The target is a DUF5615 domain-containing protein from Cyanobacteriota.

Target sequence: MRILFDQGTPAPLRRSLTAHVVSTAYEQGWSTVTNGDLIRLAEQQGFELLITTDTNLRYQQNLQERTIAILVLSTTSWPRIRAAADQVVEVVADLSAGDYCELRIP

Starting minibinder sequence: NNLLSGKPLAEMTKKERIELAFDNALEDFLWAFNYNMGMLKKSKSKKKRKKIIAEIKINAKFARKAFAKVSKKAQ

Predicted starting complex, target first:
């Protein structure tokens, strides 16, 4: 999959997702883009999955009409996400177009 | 996608593996430090600032351990 990380998603997580093509919002020049605009831009550029740490995303109505899959991680803490990287990899492998998934990181 | 265009770990020399481990440890620290410094600049709450500083200290501790481990492998 072509995967996009938002600014709050730890860039080092890409080292666990080597089966995919990972880009960050920073690398795309989208560091200041709001989450609503980010989803639209990601779809336009052919990204298939957005990984985000914005836990408020579930309360936005525009998610229902998206073709991009979305994975929400419950923390911005790299040590905690790093410890759960295998679970992130497994969830990513099971995602399909338009899926919305929240993964709780202990 | 630079890792996909580079060598698999099995094809790397010991020197290349050490350099990769160093680069990964540095990337881990720099990402976490830059993210948390950005959050600290935006935070006005004393409670939030204290939490962010604690996170910076945790990441510094992990970085020290990672660099020590890489240095030991280079011997």
């Amino acid at each position: 999959m072509r995967i996009l990380f938002d600014q709050g998603t730890p860039a080092p997580l890409r080292r666990s997702l080597t089966a995919h093509v990972v880009s960050t919002a920073y690398e795309q020049g989208w560091s200041t883009v709001t989450n609503g605009d980010l989803i639209r831009l990601a779809e336009q550029q052919g990204f298939e999955l957005l990984i985000t740490t914005d836990t408020n995303l579930r309360y936005q109505q525009n998610l229902q009409e998206r073709t991009i899959a979305i994975l929400v991680l419950s923390t911005t803490s790299w040590p905690r996400i790093r410890a759960a990287a295998d679970q992130v990899v497994e969830v990513v492998a099971d995602l399909s177009a338009g899926d919305y998934c929240e993964l709780r990181i202990p | 996608n630079n890792l996909l265009s580079g060598k698999p770990l099995a094809e790397m020399t010991k020197k290349e593996r050490i350099e990769l481990a160093f680069d990964n440890a540095l990337e881990d620290f720099l990402w976490a430090f830059n993210y948390n410094m950005g959050m600290l600049k935006k935070s006005k709450s004393k409670k939030k600032r204290k939490k962010i500083i604690a996170e910076i200290k945790i990441n510094a501790k992990f970085a020290r351990k990672a660099f020590a481990k890489v240095s030991k492998k280079a011997q």

Every structure here is a computed model, and every effect on binding is a judgment of the modelled interface, not a measurement.

## Mutant 1: E55F

What E55F produces is weaker predicted binding than that of the starting design, which is the first template. The substitution replaces a carboxylate on the binder's second helix with an aromatic ring. Neither design can be placed reliably on the target, so contacts cannot explain the loss. Glu55 stays.

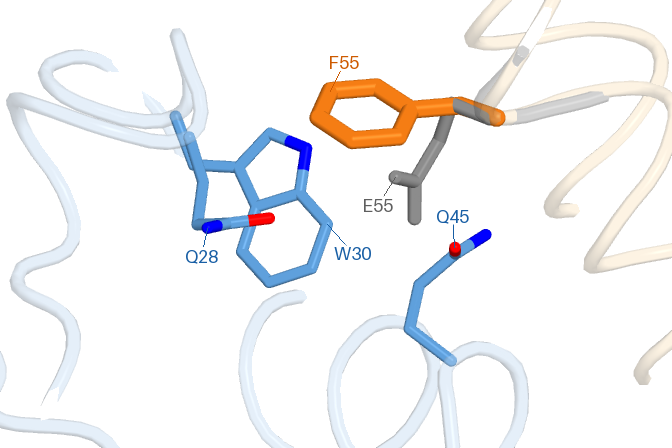
E55F, with the old binder laid onto the new pose, shows the old side chain in gray, the new one in orange and target residues Gln28, Trp30 and Gln45 in blue. In every panel, a dashed line is a polar contact in that particular model; the text follows the consensus of the predictions, so the two can differ.

## Mutant 2: W31M

On this prediction, W31M would make binding weaker. The binder's first helix trades a broad, rigid indole for a slim, flexible chain. A loss of packing surface is a plausible cause, although the docking of both designs is too uncertain to show it. The template keeps Trp31.

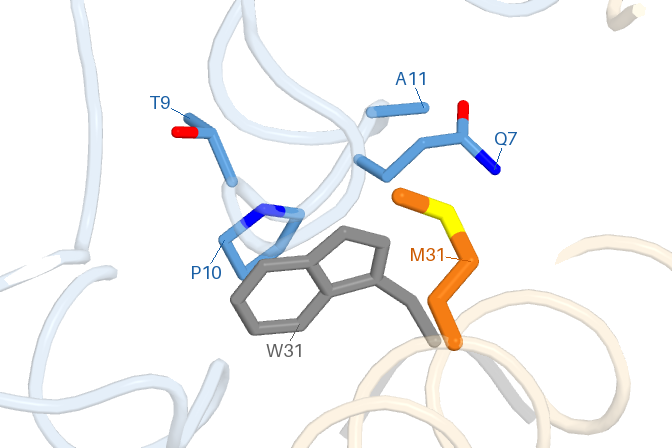
W31M is shown with target Gln7, Thr9, Pro10 and Ala11, the old binder laid onto the new pose.

## Mutant 3: N24H and E27D

For the pair N24H and E27D, the predicted effect on binding is roughly neutral. Unlike the template, this mutant takes a defined position: on its first helix, His24 rests against target Arg15, and Asp27 grazes target Pro12 and Arg15. These contacts bring no clear advantage, and neither substitution is kept.

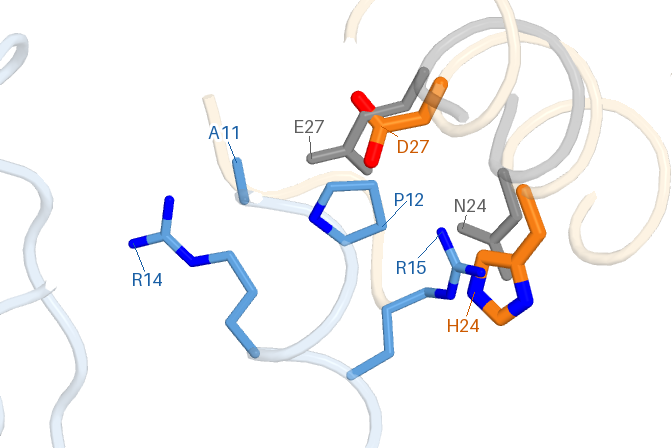
N24H and E27D are shown with target Ala11, Pro12, Arg14 and Arg15.

## Mutant 4: N24Y

N24Y is predicted to leave the binder about as potent at binding the target as before. Tyrosine offers more surface than asparagine, but the binding mode remains unresolved, so no contact can be assigned to the ring. The template is unchanged.

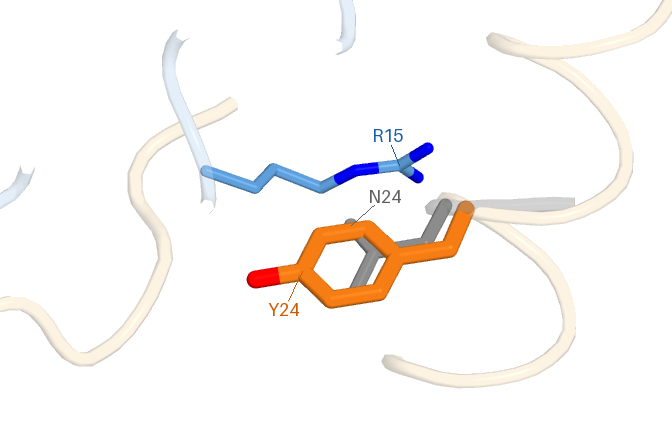
N24Y is shown with target Arg15.

## Mutant 5: E27D and D28V

What E27D and D28V produce together is weaker computed binding. One acid on the binder's first helix is shortened and its neighbor becomes nonpolar. Since E27D also appears in the neutral mutant 3, suspicion falls on D28V, but it is not tested alone and there is no dependable geometry to consult. Both are dropped.

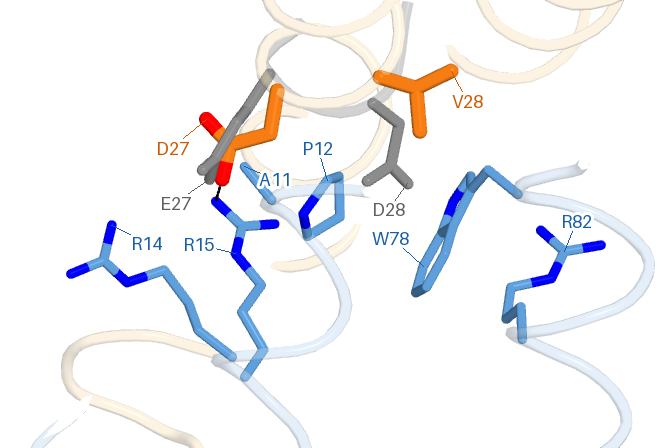
E27D and D28V appear with target Ala11, Pro12, Arg14, Arg15, Trp78 and Arg82.

## Mutant 6: Y35F and A66D

On this prediction, Y35F with A66D would make binding far stronger. The binder now has a well-defined seat. Phe35, on its first helix, lies against the target loop residues Gly8 and Thr76, while Asp66, on its second, forms a salt bridge with target Arg82.

Removing the tyrosine hydroxyl may spare the cost of burying a polar group, and the new carboxylate offers the arginine a countercharge that alanine cannot. This mutant does not separate the two contributions. It becomes the template, carrying both substitutions forward.

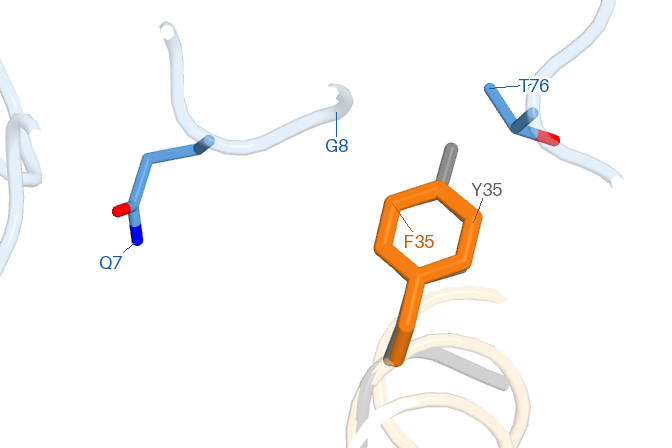
Y35F is shown with target Gln7, Gly8 and Thr76.

## Mutant 7: D28S

Toward this target, D28S is predicted to be strongly unfavorable. In the template, binder Asp28 forms salt bridges with target Arg15 and Arg82, hydrogen-bonds to Trp78, and packs against Pro12 and Trp78. Serine is shorter and uncharged, and with it the binder no longer docks convincingly. The carboxylate probably acts as an anchor, tying two separate stretches of the target to one binder position. Asp28 stays.

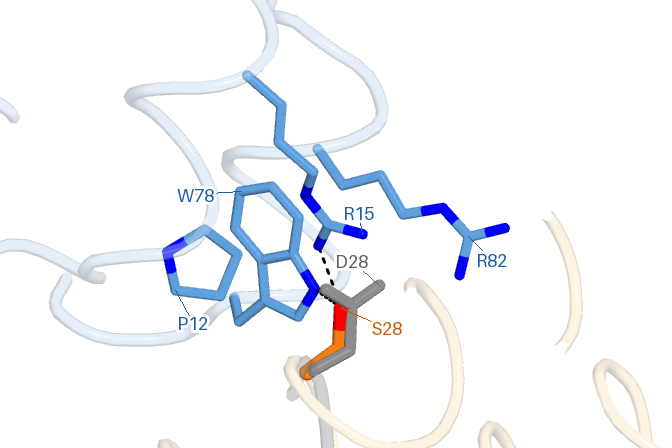
D28S is shown with target Pro12, Arg15, Trp78 and Arg82.

## Mutant 8: N24S and F62I

N24S and F62I render the binder far less potent at binding the target, as modelled. Binder Ser24 still meets target Arg15, as Asn24 does, and Ile62 takes over from Phe62 against target Pro79. With the partners unchanged, the contacts do not explain so large a loss or show which substitution causes it. Neither is kept.

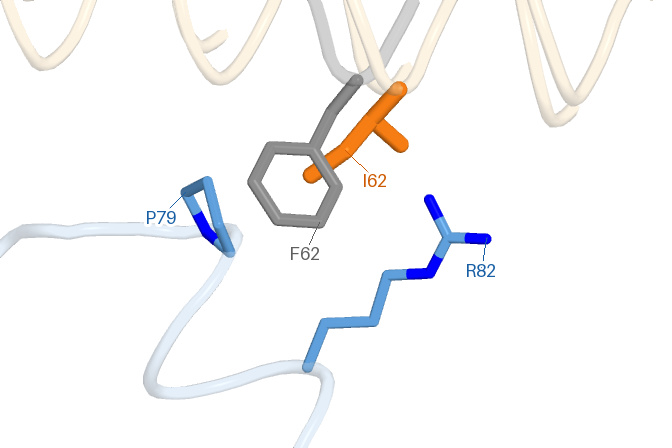
F62I is shown with target Pro79 and Arg82.

## Mutant 9: F62V

What F62V produces is tighter predicted binding. Valine preserves the second helix's contact with target Pro79, and binder Glu55 gains packing against target Ser77. The smaller side chain may let this helix settle more snugly. An aromatic ring is evidently dispensable here, so the loss in mutant 8 may stem from N24S, from isoleucine's particular shape, or from both. Val62 joins the template.

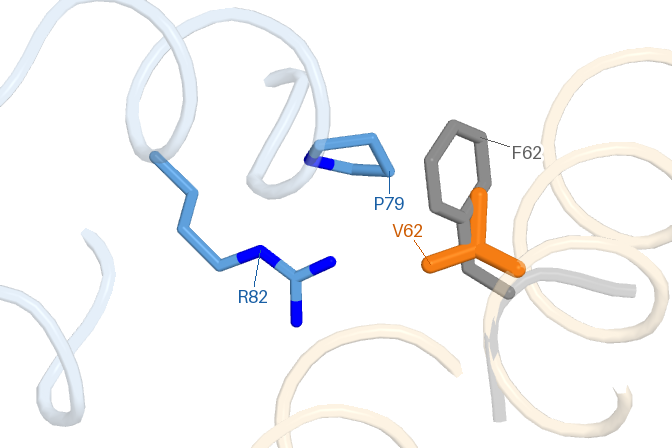
F62V is shown with target Pro79 and Arg82.

## Mutant 10: E27Y

On this prediction, E27Y would make binding weaker. Binder Glu27 lies against target Pro12 and forms a salt bridge with Arg15, and tyrosine retains only the proline contact.

The disturbance also spreads along the first helix. Binder Asp28 gains contact with target Pro12 but loses its salt bridge to Arg82, and binder Trp31 comes away from target Gly8 and Trp78. The ring seems both to cost a charge pair and to unsettle its neighbors. Glu27 stays.

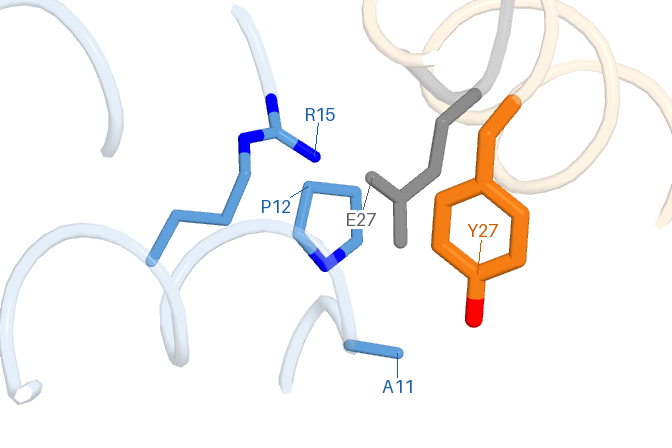
E27Y appears with target Ala11, Pro12 and Arg15.

## Mutant 11: E55D

For E55D, the computed effect on binding is unfavorable. Binder Glu55 both touches and hydrogen-bonds to Ser77 in a target loop, whereas Asp55 makes no consistent contact with the target. The charge is the same, so the likely difference is reach, aspartate being one methylene shorter. The template keeps Glu55.

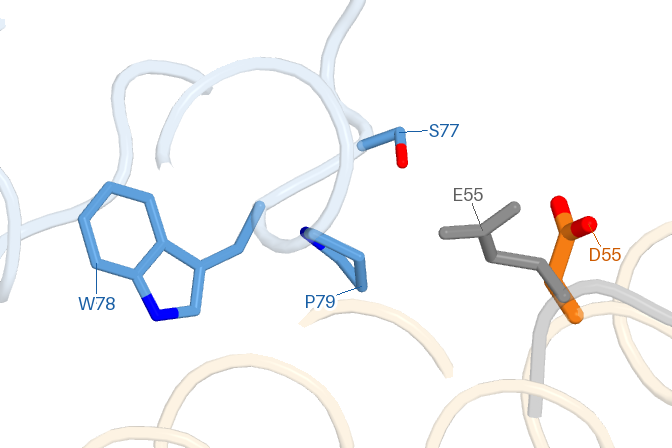
E55D is shown with target Ser77, Trp78 and Pro79.

## Mutant 12: I58N

I58N is expected to render the binder neither appreciably more nor less potent at binding the target. Isoleucine and asparagine alike only brush target Pro79, which may be why a polar group is tolerated. Binder Glu55 loses its packing against target Ser77, and binder Asn59 its packing against Pro79, without an evident penalty. The substitution is not adopted.

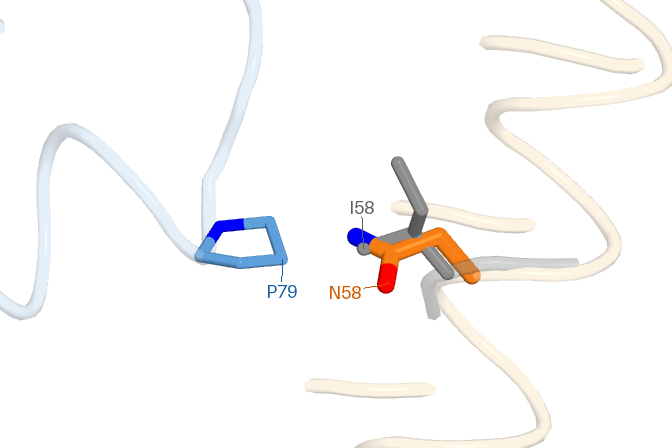
I58N is shown with target Pro79.

## Mutant 13: D66L

What D66L produces is far weaker predicted binding. Leucine still lies against target Arg82 but cannot replace the salt bridge, and binder Asn59 loses contact with target Pro79. The arginine appears to need a countercharge more than a nonpolar neighbor. This supports a role for A66D in mutant 6, though it leaves the share of Y35F unknown. Asp66 stays.

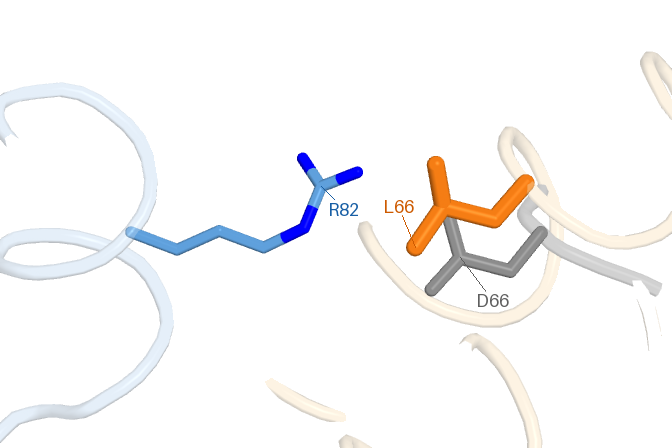
D66L is shown with target Arg82.

## Mutant 14: N59V

On this prediction, N59V would make binding stronger. Both side chains reach target Pro79 from the binder's second helix, but valine presents hydrocarbon to the proline ring, probably a better match than a polar amide. On the first helix, binder Ala32 also gains contact with target Trp78. Val59 is carried into the template.

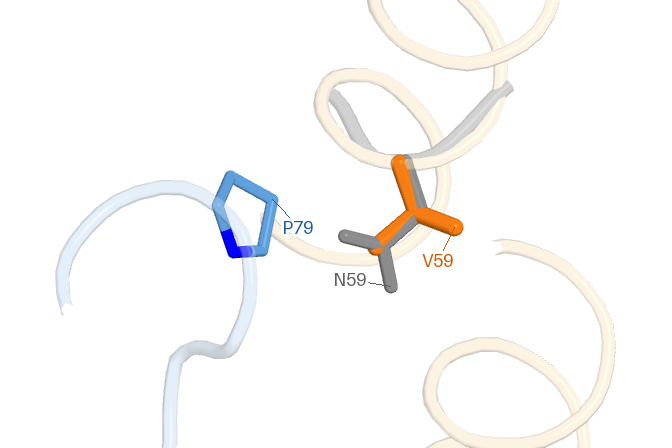
N59V appears with target Pro79.

## Mutant 15: A32L

Toward this target, A32L is computed to be highly unfavorable. The methyl group of binder Ala32 sits against target Trp78, and with leucine in its place no reliable arrangement of the complex emerges. The space beside the indole is probably too tight for a bulky, branched side chain. The template keeps Ala32.

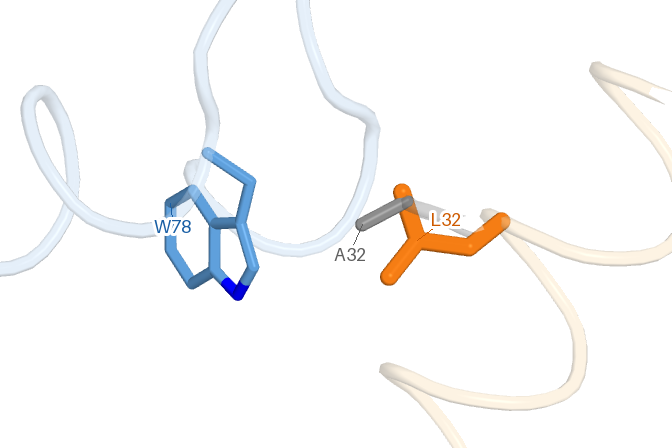
A32L is shown with target Trp78.

## Mutant 16: E27S and A32M

E27S and A32M are predicted to render the binder less potent at binding the target. Binder Ser27 gives up the salt bridge and only skims target Pro12 and Arg15, although Asp28 gains contact with Pro12. Binder Met32 reaches both target Trp78 and Pro79, while binder Glu55 loses its hold on target Ser77 and binder Ile58 its packing against Pro79.

Flexible methionine may fit where leucine does not, at the price of displacing the second helix. Either substitution could account for the loss, and both are dropped.

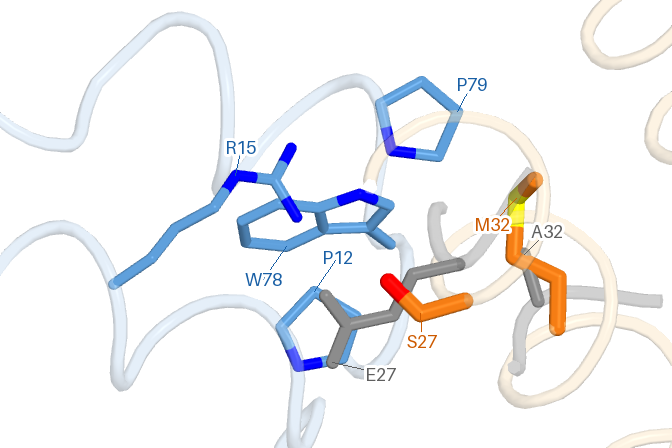
E27S and A32M are shown with target Pro12, Arg15, Trp78 and Pro79.

## Mutant 17: V59L

What V59L produces is weaker modelled binding. Leucine touches target Pro79 just as valine does, so the contacts offer no explanation. Since valine fares better than both asparagine and leucine, compact shape may matter here alongside nonpolar character. Val59 stays.

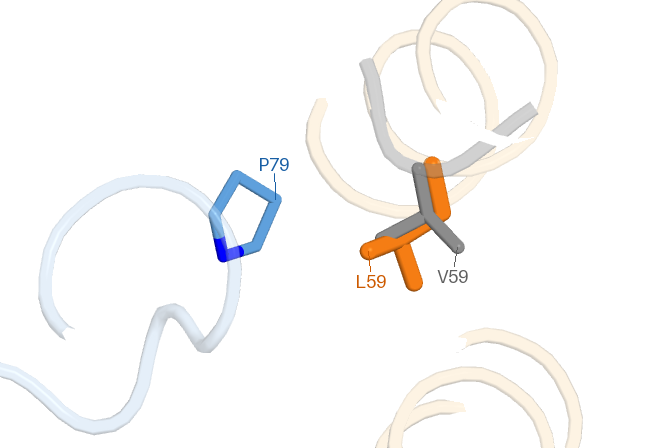
V59L is shown with target Pro79.

## The final design

The best design is mutant 14, which carries Y35F, N59V, F62V and A66D. It is predicted to bind far better than the starting design, and its interface is modelled with confidence.

Final sequence: NNLLSGKPLAEMTKKERIELAFDNALEDFLWAFNFNMGMLKKSKSKKKRKKIIAEIKIVAKVARKDFAKVSKKAQ

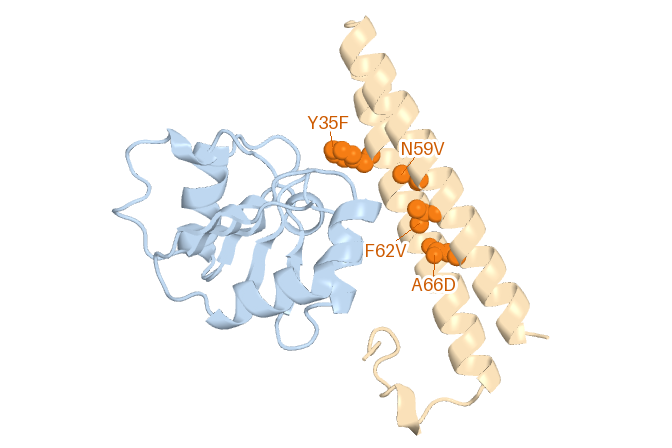
The final complex shows the target in pale blue and the binder in pale orange, with the side chains that differ from the start as orange spheres.

## What the target wants

The predictions favor acidic side chains facing the target's two interface arginines. Binder Glu27 pairs with target Arg15, Asp66 with Arg82, and Asp28 with both while also hydrogen-bonding to target Trp78. At binder position 55, they favor glutamate, which is long enough to reach target Ser77.

Around these polar links, the favored surface is largely nonpolar and closely fitted. Binder Trp31 covers the target from Gly8 to Pro12 and touches Trp78, Phe35 meets target Gly8 and Thr76, and the small Ala32 fits against Trp78. Target Pro79 is best served by compact valines at binder positions 59 and 62, with the more tolerant Ile58 alongside. Binder Asn24 rests on target Arg15, but its requirements remain unsettled.

The predictions argue against removing the charge at binder positions 27, 28 or 66, shortening Glu55, or trading Trp31 for methionine. They also disfavor larger side chains at 32, 59 and 62, where fit appears to count for more than added hydrophobic surface.